The target, a UAS domain-containing protein from flowering plants (possibly a single domain of it): MGHLTRAKLEASSLDKWLLINLQSTEEFSSHMLNRDTWANEAVAQTIRSNFIFWQVYQDTGEGRKVCTYYHLVSVPAILLIDPITGQKMRGWSGMVYPDSLLEDLMPYLEKGPKEHHAAQPQKRPRKVDQETSMVRQ

The starting binder, a nanobody: EVQLVESGGGLVQPGGSLRLSCTASGMIFEILFMGWYRQAPGNQRELAATIFRGGTTIYADSVKGRFTISRDKNTVYLQMNSLKPEDTAVYYCHLLARVKTRRFGFYWGQGTQVTVSS

Computed backbone of the complex, before any changes:
Amino acid sequence: MGHLTRAKLEASSLDKWLLINLQSTEEFSSHMLNRDTWANEAVAQTIRSNFIFWQVYQDTGEGRKVCTYYHLVSVPAILLIDPITGQKMRGWSGMVYPDSLLEDLMPYLEKGPKEHHAAQPQKRPRKVDQETSMVRQ
Amino acid sequence: EVQLVESGGGLVQPGGSLRLSCTASGMIFEILFMGWYRQAPGNQRELAATIFRGGTTIYADSVKGRFTISRDKNTVYLQMNSLKPEDTAVYYCHLLARVKTRRFGFYWGQGTQVTVSS
């Protein structure tokens, strides 16, 4: 598993949201997530088919970068990331159960990153650097 | 427990049409989404179309405008028009459903062959 930049490039190229699982070996909630949520077959199948999933520990260089960039104050954390912009679309802290996670993920299954950006407002009336929409194949 | 029964596949000429159906049976409390993946020889399985419990639909770019997904209760349909040789694949019905108050299940059909060939 590469670092954050590689995960974003993979997610962007496949038009999938990036799902980051930030863990600690010292937190009981991380163990509960692994046992009860990530191992749940419906969760695993849904994520494998529809997201890029990246797991990282807070006490690694990669994990510290994620914590700093997204201003995280606690672990475990689950982050849903727009792979084009790096924006956090949604976050979960602590334990989240399989049914709650699946319900929360449904809107992101219904619209991927490219479609999200295609809905962006068009040009402004003043002359400014116009950032072209990231909607490309 | 939950079973998916697929039908409607077969051999068709380019430009032709087929209609796939898939019926979910068993103890199902709520269907969150149903749809179709397909796998051509030598390729990975890819999404073709999905319909969600609220009626929202998504399609792969390669089938937009040609395929239409719809649902009636526990049966999902895929109307495939203007078929091309590159649509040749095994089509797998899939389903995410609540089977108890706190339990979801993800299920696959056995697959049905669609062949678009002269």

The site was a largely helical face of the target, where hydrophobic Leu102, Met106 and Leu109 lay among acidic Asp99, Glu103 and Glu110, with Ala42 and Gln45 on another helical stretch. The nanobody met it with all three of its binding loops, CDR1 to CDR3; its residues are numbered sequentially, not by an antibody convention. All structures and binding outcomes here were computed, not measured. Each candidate was built on the best design so far, the baseline, and its swaps were kept only if it ranked higher.

The first candidate combined Arg102Phe and Phe106Leu in CDR3. Arg102 had grazed the target's Asp99, while Phe106 rested against its Ala42 and Gln45. Relative to the baseline, the pair made a far poorer predicted binder, with no reliable placement on the target. Losing a positive charge near an acid or a flat ring against a helix could each have contributed.

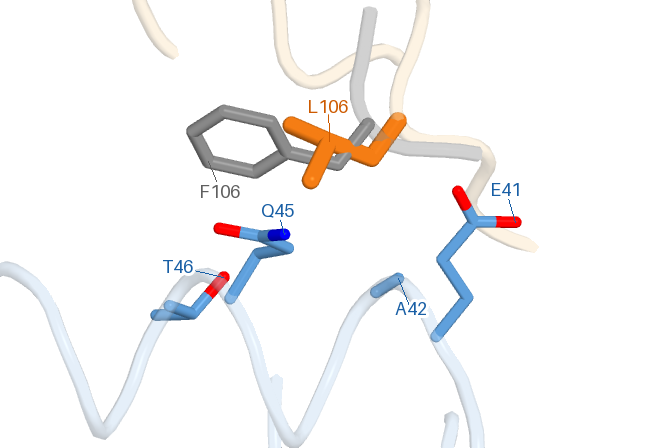
Phe106Leu beside target Glu41, Ala42, Gln45 and Thr46, with the old side chain gray, the new one orange and target residues blue. Throughout, dashed lines are the polar contacts of just the one model drawn; only those that persist from model to model count as bonds in the text.

Leu96Val and Phe104Asn came next, also in CDR3. Leu96 had lightly touched the target's Ala42, Thr46, Leu102 and Met106, and Phe104 lay across its Asp99, Leu102 and Glu103. Given these swaps, the candidate was expected to fall far short of the baseline. No dependable complex emerged, perhaps because both replacements offered less hydrophobic surface.

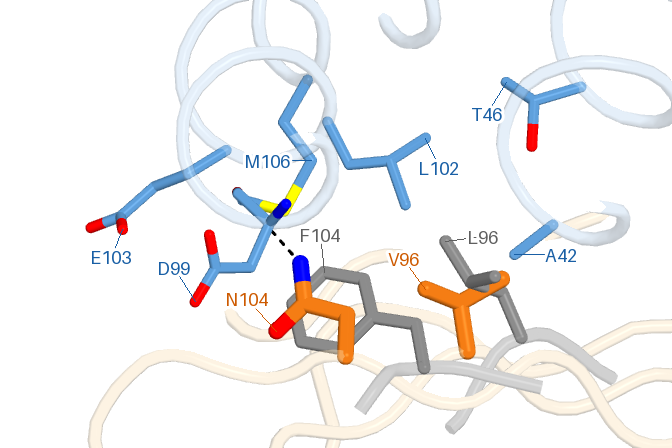
Phe104Asn and Leu96Val with target Ala42, Thr46, Asp99, Leu102, Glu103 and Met106.

Another candidate paired Thr56Arg in CDR2 with Phe106Trp. Thr56 had leaned on the target's Glu110, and Phe106 on its Ala42 and Gln45. Predicted binding improved greatly, and this became the baseline. Arg56 hydrogen-bonded to the target backbone at Asp15 and Leu109 and lay along Glu110, Lys111 and Gly112, while Trp106 added a contact with target Glu41. The binder also shifted, bringing framework Tyr37 and Arg45 to the target's Arg48 and breaking the salt bridge from binder Arg53 to target Glu103. Arginine's reach plausibly helped, though this comparison could not divide the credit.

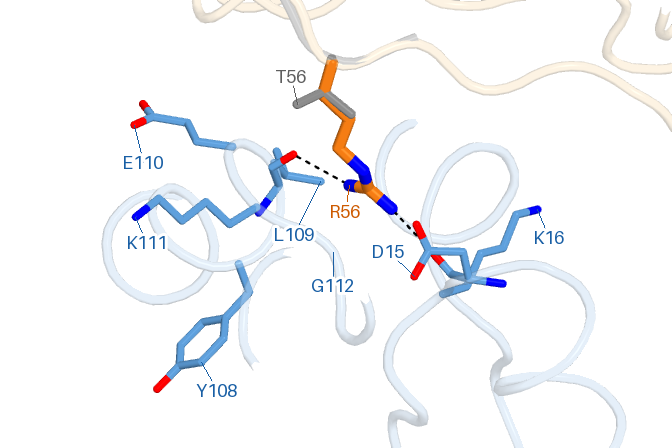
Thr56Arg near target Asp15 and Leu109 through Gly112, with the old binder superposed on the new pose.

Arg56His was then tried with Arg103Lys in CDR3, where Arg103 had touched the target's Asp99. The pair was likely a severe setback, leaving no trustworthy pose. Histidine is shorter and mostly uncharged, so it probably could not reproduce Arg56's backbone bonds; the lysine's share was unknown.

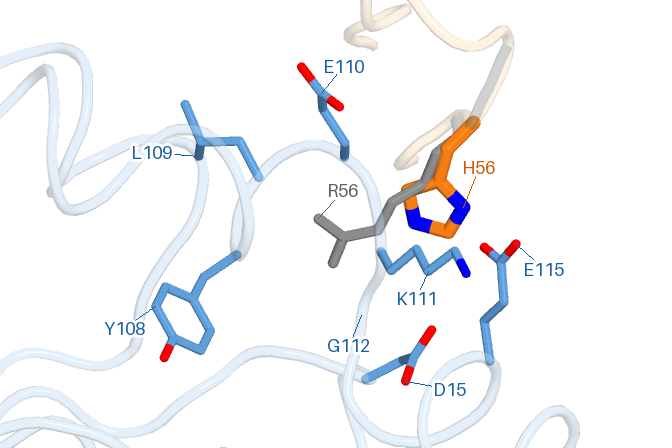
Arg56His near target Asp15 and Leu109 through Gly112, with the variant superposed on the earlier pose.

Arg56Val and Ile58Tyr altered two CDR2 residues, the first bonded to the target backbone and the second resting against target Lys16. Together they amounted to a major downgrade in predicted binding, and the binder could not be placed with confidence. Valine's side chain donates no hydrogen bonds, and the larger tyrosine may have added crowding.

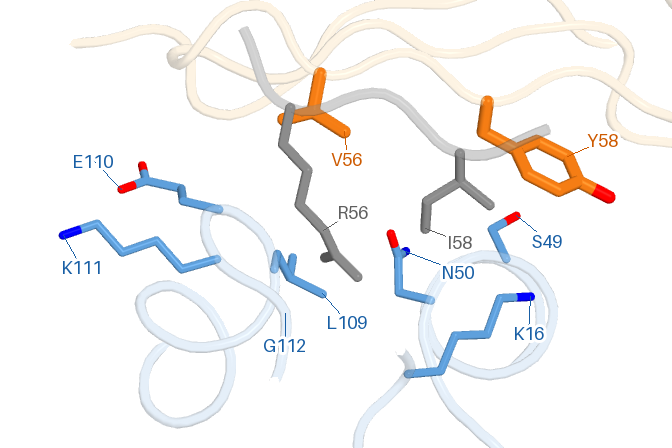
Arg56Val and Ile58Tyr with target Lys16, Asn50 and Leu109 through Gly112.

Phe52Thr replaced a CDR2 ring that lay against the target's Asn50 and Leu109. Relative to the baseline, it made a better predicted binder, and it was kept. Thr52 still touched Leu109 and hydrogen-bonded to target Glu110. Nearby, the backbone of binder Gly54 also bonded to Glu110, and Arg56 formed a salt bridge with target Asp15, although Arg53 lost one with Glu110. A smaller side chain may have let the loop settle more favorably.

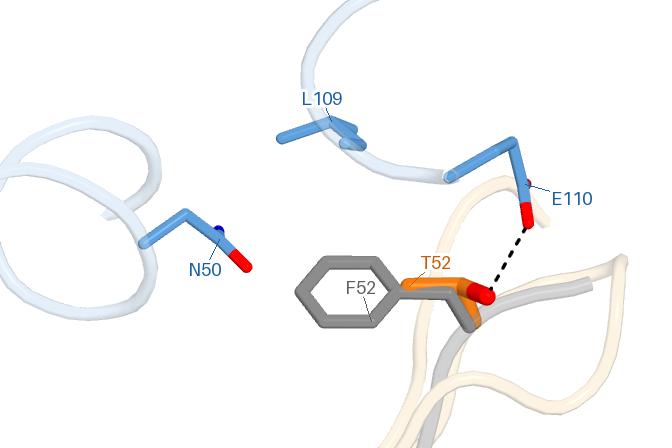
Phe52Thr with target Asn50, Leu109 and Glu110.

Arg56Met changed only the residue that held the target's Asp15 by both a backbone hydrogen bond and a salt bridge. Given this swap, binding was expected to fall far below the baseline, and no credible pose was found. Methionine is long and flexible but lacks arginine's charge and donors, suggesting that length alone was insufficient.

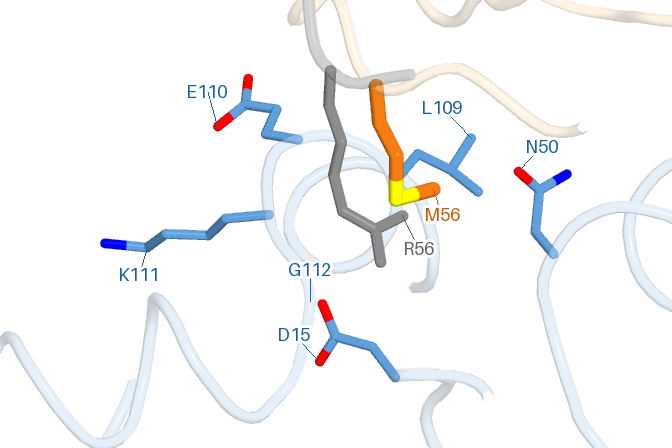
Arg56Met with target Asp15, Asn50 and Leu109 through Gly112.

Trp106Phe restored the original ring where tryptophan had covered the target's Glu41, Ala42 and Gln45. Predicted binding persisted essentially unchanged, and the baseline retained tryptophan. Phenylalanine touched the same three residues, so one ring apparently sufficed. By inference, the earlier paired gain owed more to Arg56.

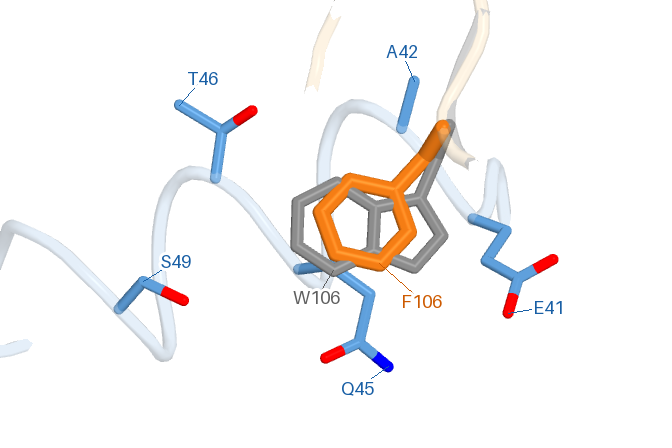
Trp106Phe with target Glu41, Ala42, Gln45, Thr46 and Ser49.

Thr52Lys was combined with Phe104Ile. Thr52 had contacted the target's Leu109 and Glu110; Phe104 covered its Asp99, Leu102, Glu103 and Met106, with a backbone hydrogen bond to Asp99. The combination was likely a large setback, and it yielded no reliable complex. Lysine may have been too long despite the nearby acid, and branched isoleucine may have fitted poorly where a flat ring had lain.

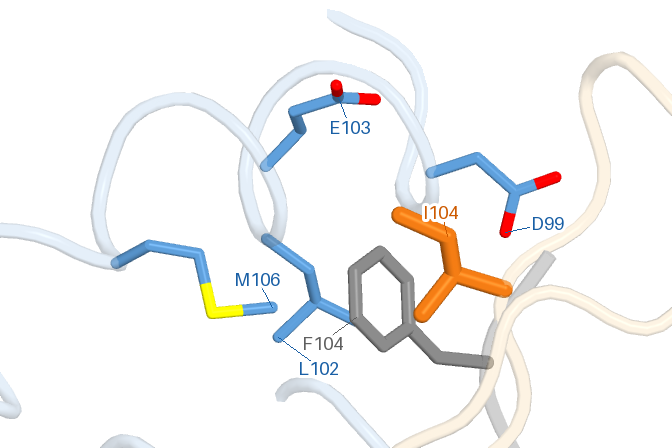
Phe104Ile with target Asp99, Leu102, Glu103 and Met106.

Phe33Gln in CDR1 came with Thr52Ala. Phe33 had rested against the target's Thr46, Ser49 and Leu109, and Thr52 had bonded to its Glu110. The pair counted as an upgrade to predicted binding and entered the baseline. Gln33 hydrogen-bonded to target Asn50, while Ala52 only brushed Leu109. Binder Arg53 regained its salt bridge with Glu110, as the Gly54 bond and Arg56's salt bridge disappeared. An amide plausibly suited this polar patch, and threonine's hydroxyl seemed dispensable, but neither swap was tested alone.

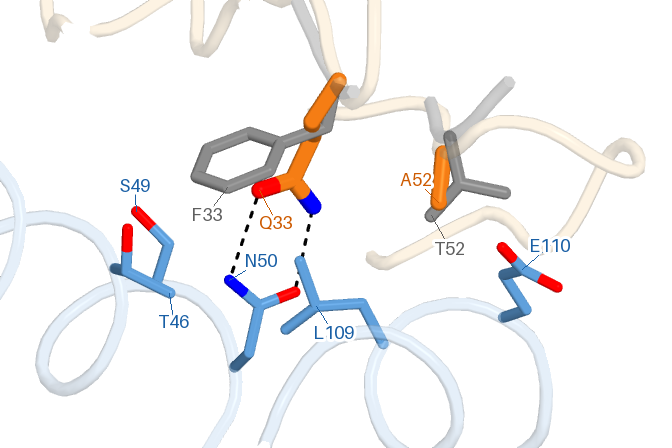
Phe33Gln and Thr52Ala with target Thr46, Ser49, Asn50, Leu109 and Glu110.

Arg56Trp and Phe104Leu replaced the residue bonded to the target backbone at Asp15 and Leu109 and the ring spanning its Asp99 to Met106. Relative to the baseline, they made a much poorer predicted binder. Trp56 lay along target Leu109 through Gly112 without either hydrogen bond, and Leu104 touched only Leu102. Bulk apparently could not replace the polar bonds, and hydrophobic coverage shrank as well.

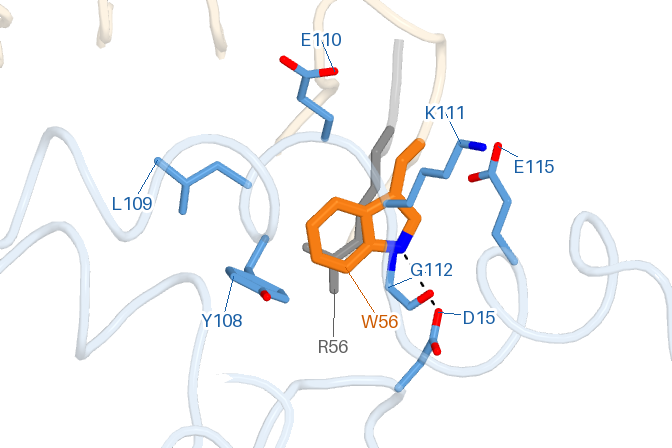
Arg56Trp with target Asp15 and Tyr108 through Gly112.

Phe104Leu was then tried alone, removing the same ring from the target's Asp99, Leu102, Glu103 and Met106. The candidate was expected to fall short of the baseline. Leucine kept the last three contacts but lost Asp99, including the backbone bond, suggesting that the ring's breadth helped seat the loop. The steeper loss in the preceding candidate implied a further cost from Trp56.

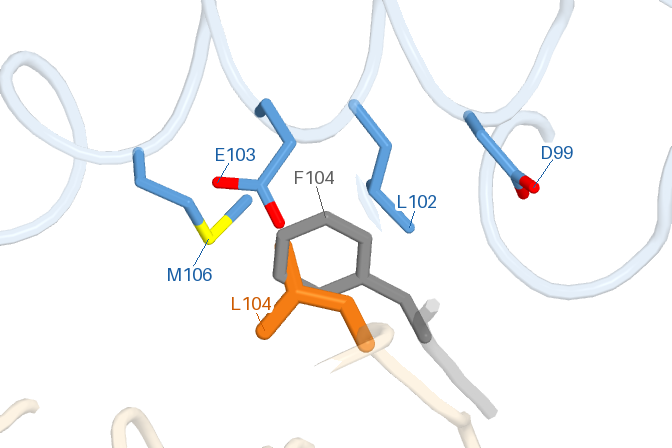
Phe104Leu with target Asp99, Leu102, Glu103 and Met106.

Arg56Asn accompanied Trp106Phe. The arginine had bonded to the target backbone at two points, and the tryptophan lay against target Ala42 and Gln45. Predicted binding deteriorated. Phe106 preserved both contacts, whereas Asn56 kept the bond to Leu109 and the contact with Glu110 but missed Asp15, Lys111 and Gly112. Since Trp106Phe had been neutral on an earlier baseline, asparagine's shorter reach was the likelier cause.

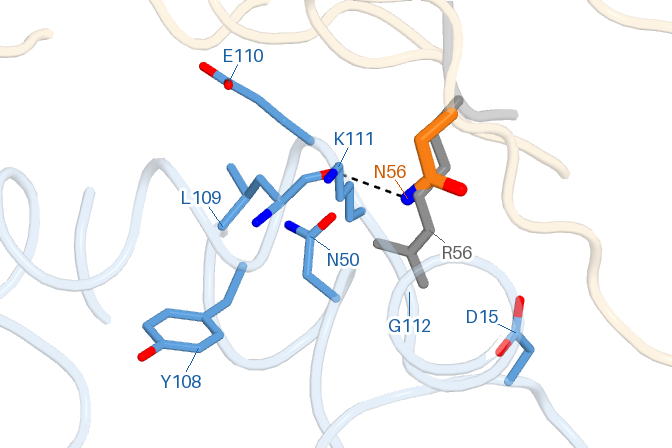
Arg56Asn with target Asp15, Asn50 and Tyr108 through Gly112.

Arg102His changed a CDR3 residue that only skimmed the target's Asp99, Ser100 and Glu103. It was likely a wash and was not kept. Histidine hydrogen-bonded to Glu103, but such a bond at the edge of an interface competes with water and may have added little.

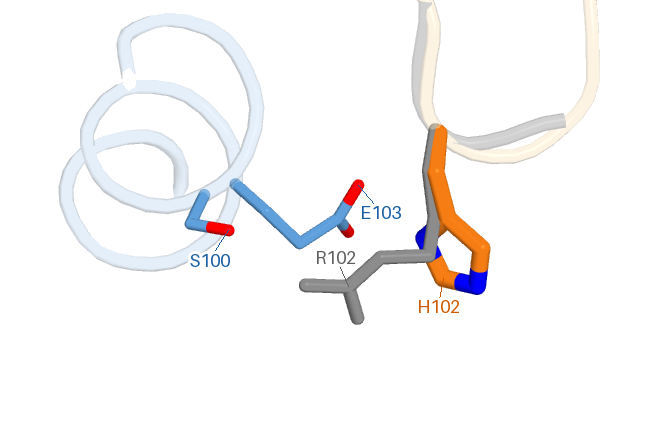
Arg102His with target Ser100 and Glu103.

Leu96Thr and Phe104Arg replaced two residues that both touched the target's Met106, the ring also covering its Asp99, Leu102 and Glu103. They represented a steep downgrade in predicted binding, with no convincing pose. Although arginine might have complemented the acids, both swaps put polar groups where hydrophobic cover was probably needed.

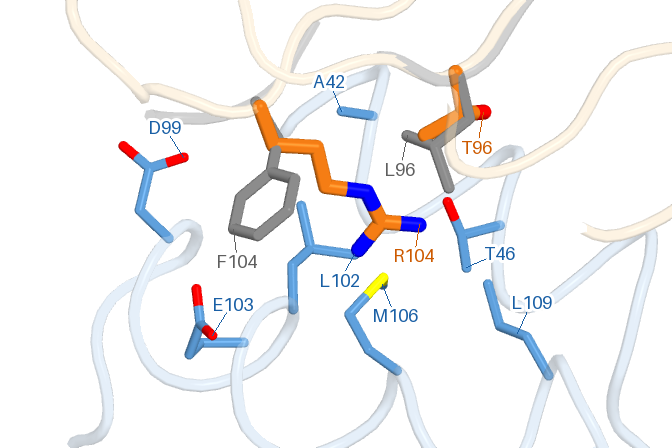
Phe104Arg and Leu96Thr near target Asp99, Leu102, Glu103 and Met106, with the variant superposed on the earlier pose.

The best design differed from the start by Phe33Gln, Phe52Ala, Thr56Arg and Phe106Trp. It was predicted to bind far better than the starting nanobody, with a confidently modelled interface.

Its sequence: EVQLVESGGGLVQPGGSLRLSCTASGMIFEILQMGWYRQAPGNQRELAATIARGGRTIYADSVKGRFTISRDKNTVYLQMNSLKPEDTAVYYCHLLARVKTRRFGWYWGQGTQVTVSS

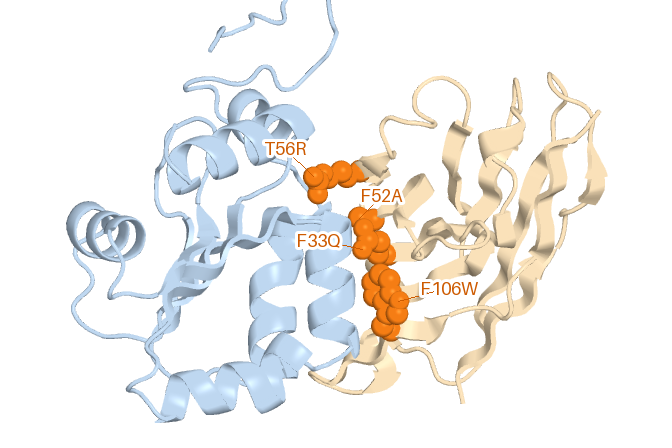
The final complex, with the target pale blue, the binder pale orange and side chains that differ from the start shown as orange spheres.

Against this target, the predictions favored two binder anchors: a long, positive hydrogen-bond donor, Arg56, reaching the target backbone at Asp15 and Leu109, and a flat hydrophobic ring, Phe104, over target Leu102 and Met106. Every candidate that replaced either ranked lower, though many carried a second swap. Position 106 accepted either phenylalanine or tryptophan against target Ala42 and Gln45. Position 52 did best when small, with alanine there accompanied by Gln33 facing target Asn50, and position 102 tolerated histidine.

Around these, the final model placed binder Leu32 and Leu96 against target Met106 and paired binder Arg53, Arg98 and Arg103 with target Glu110, Glu103 and Asp99, respectively, although their individual worth was not established. The predictions argued against short or uncharged residues at 56, aliphatic or polar ones at 104 and, less certainly, bulky ones at 52.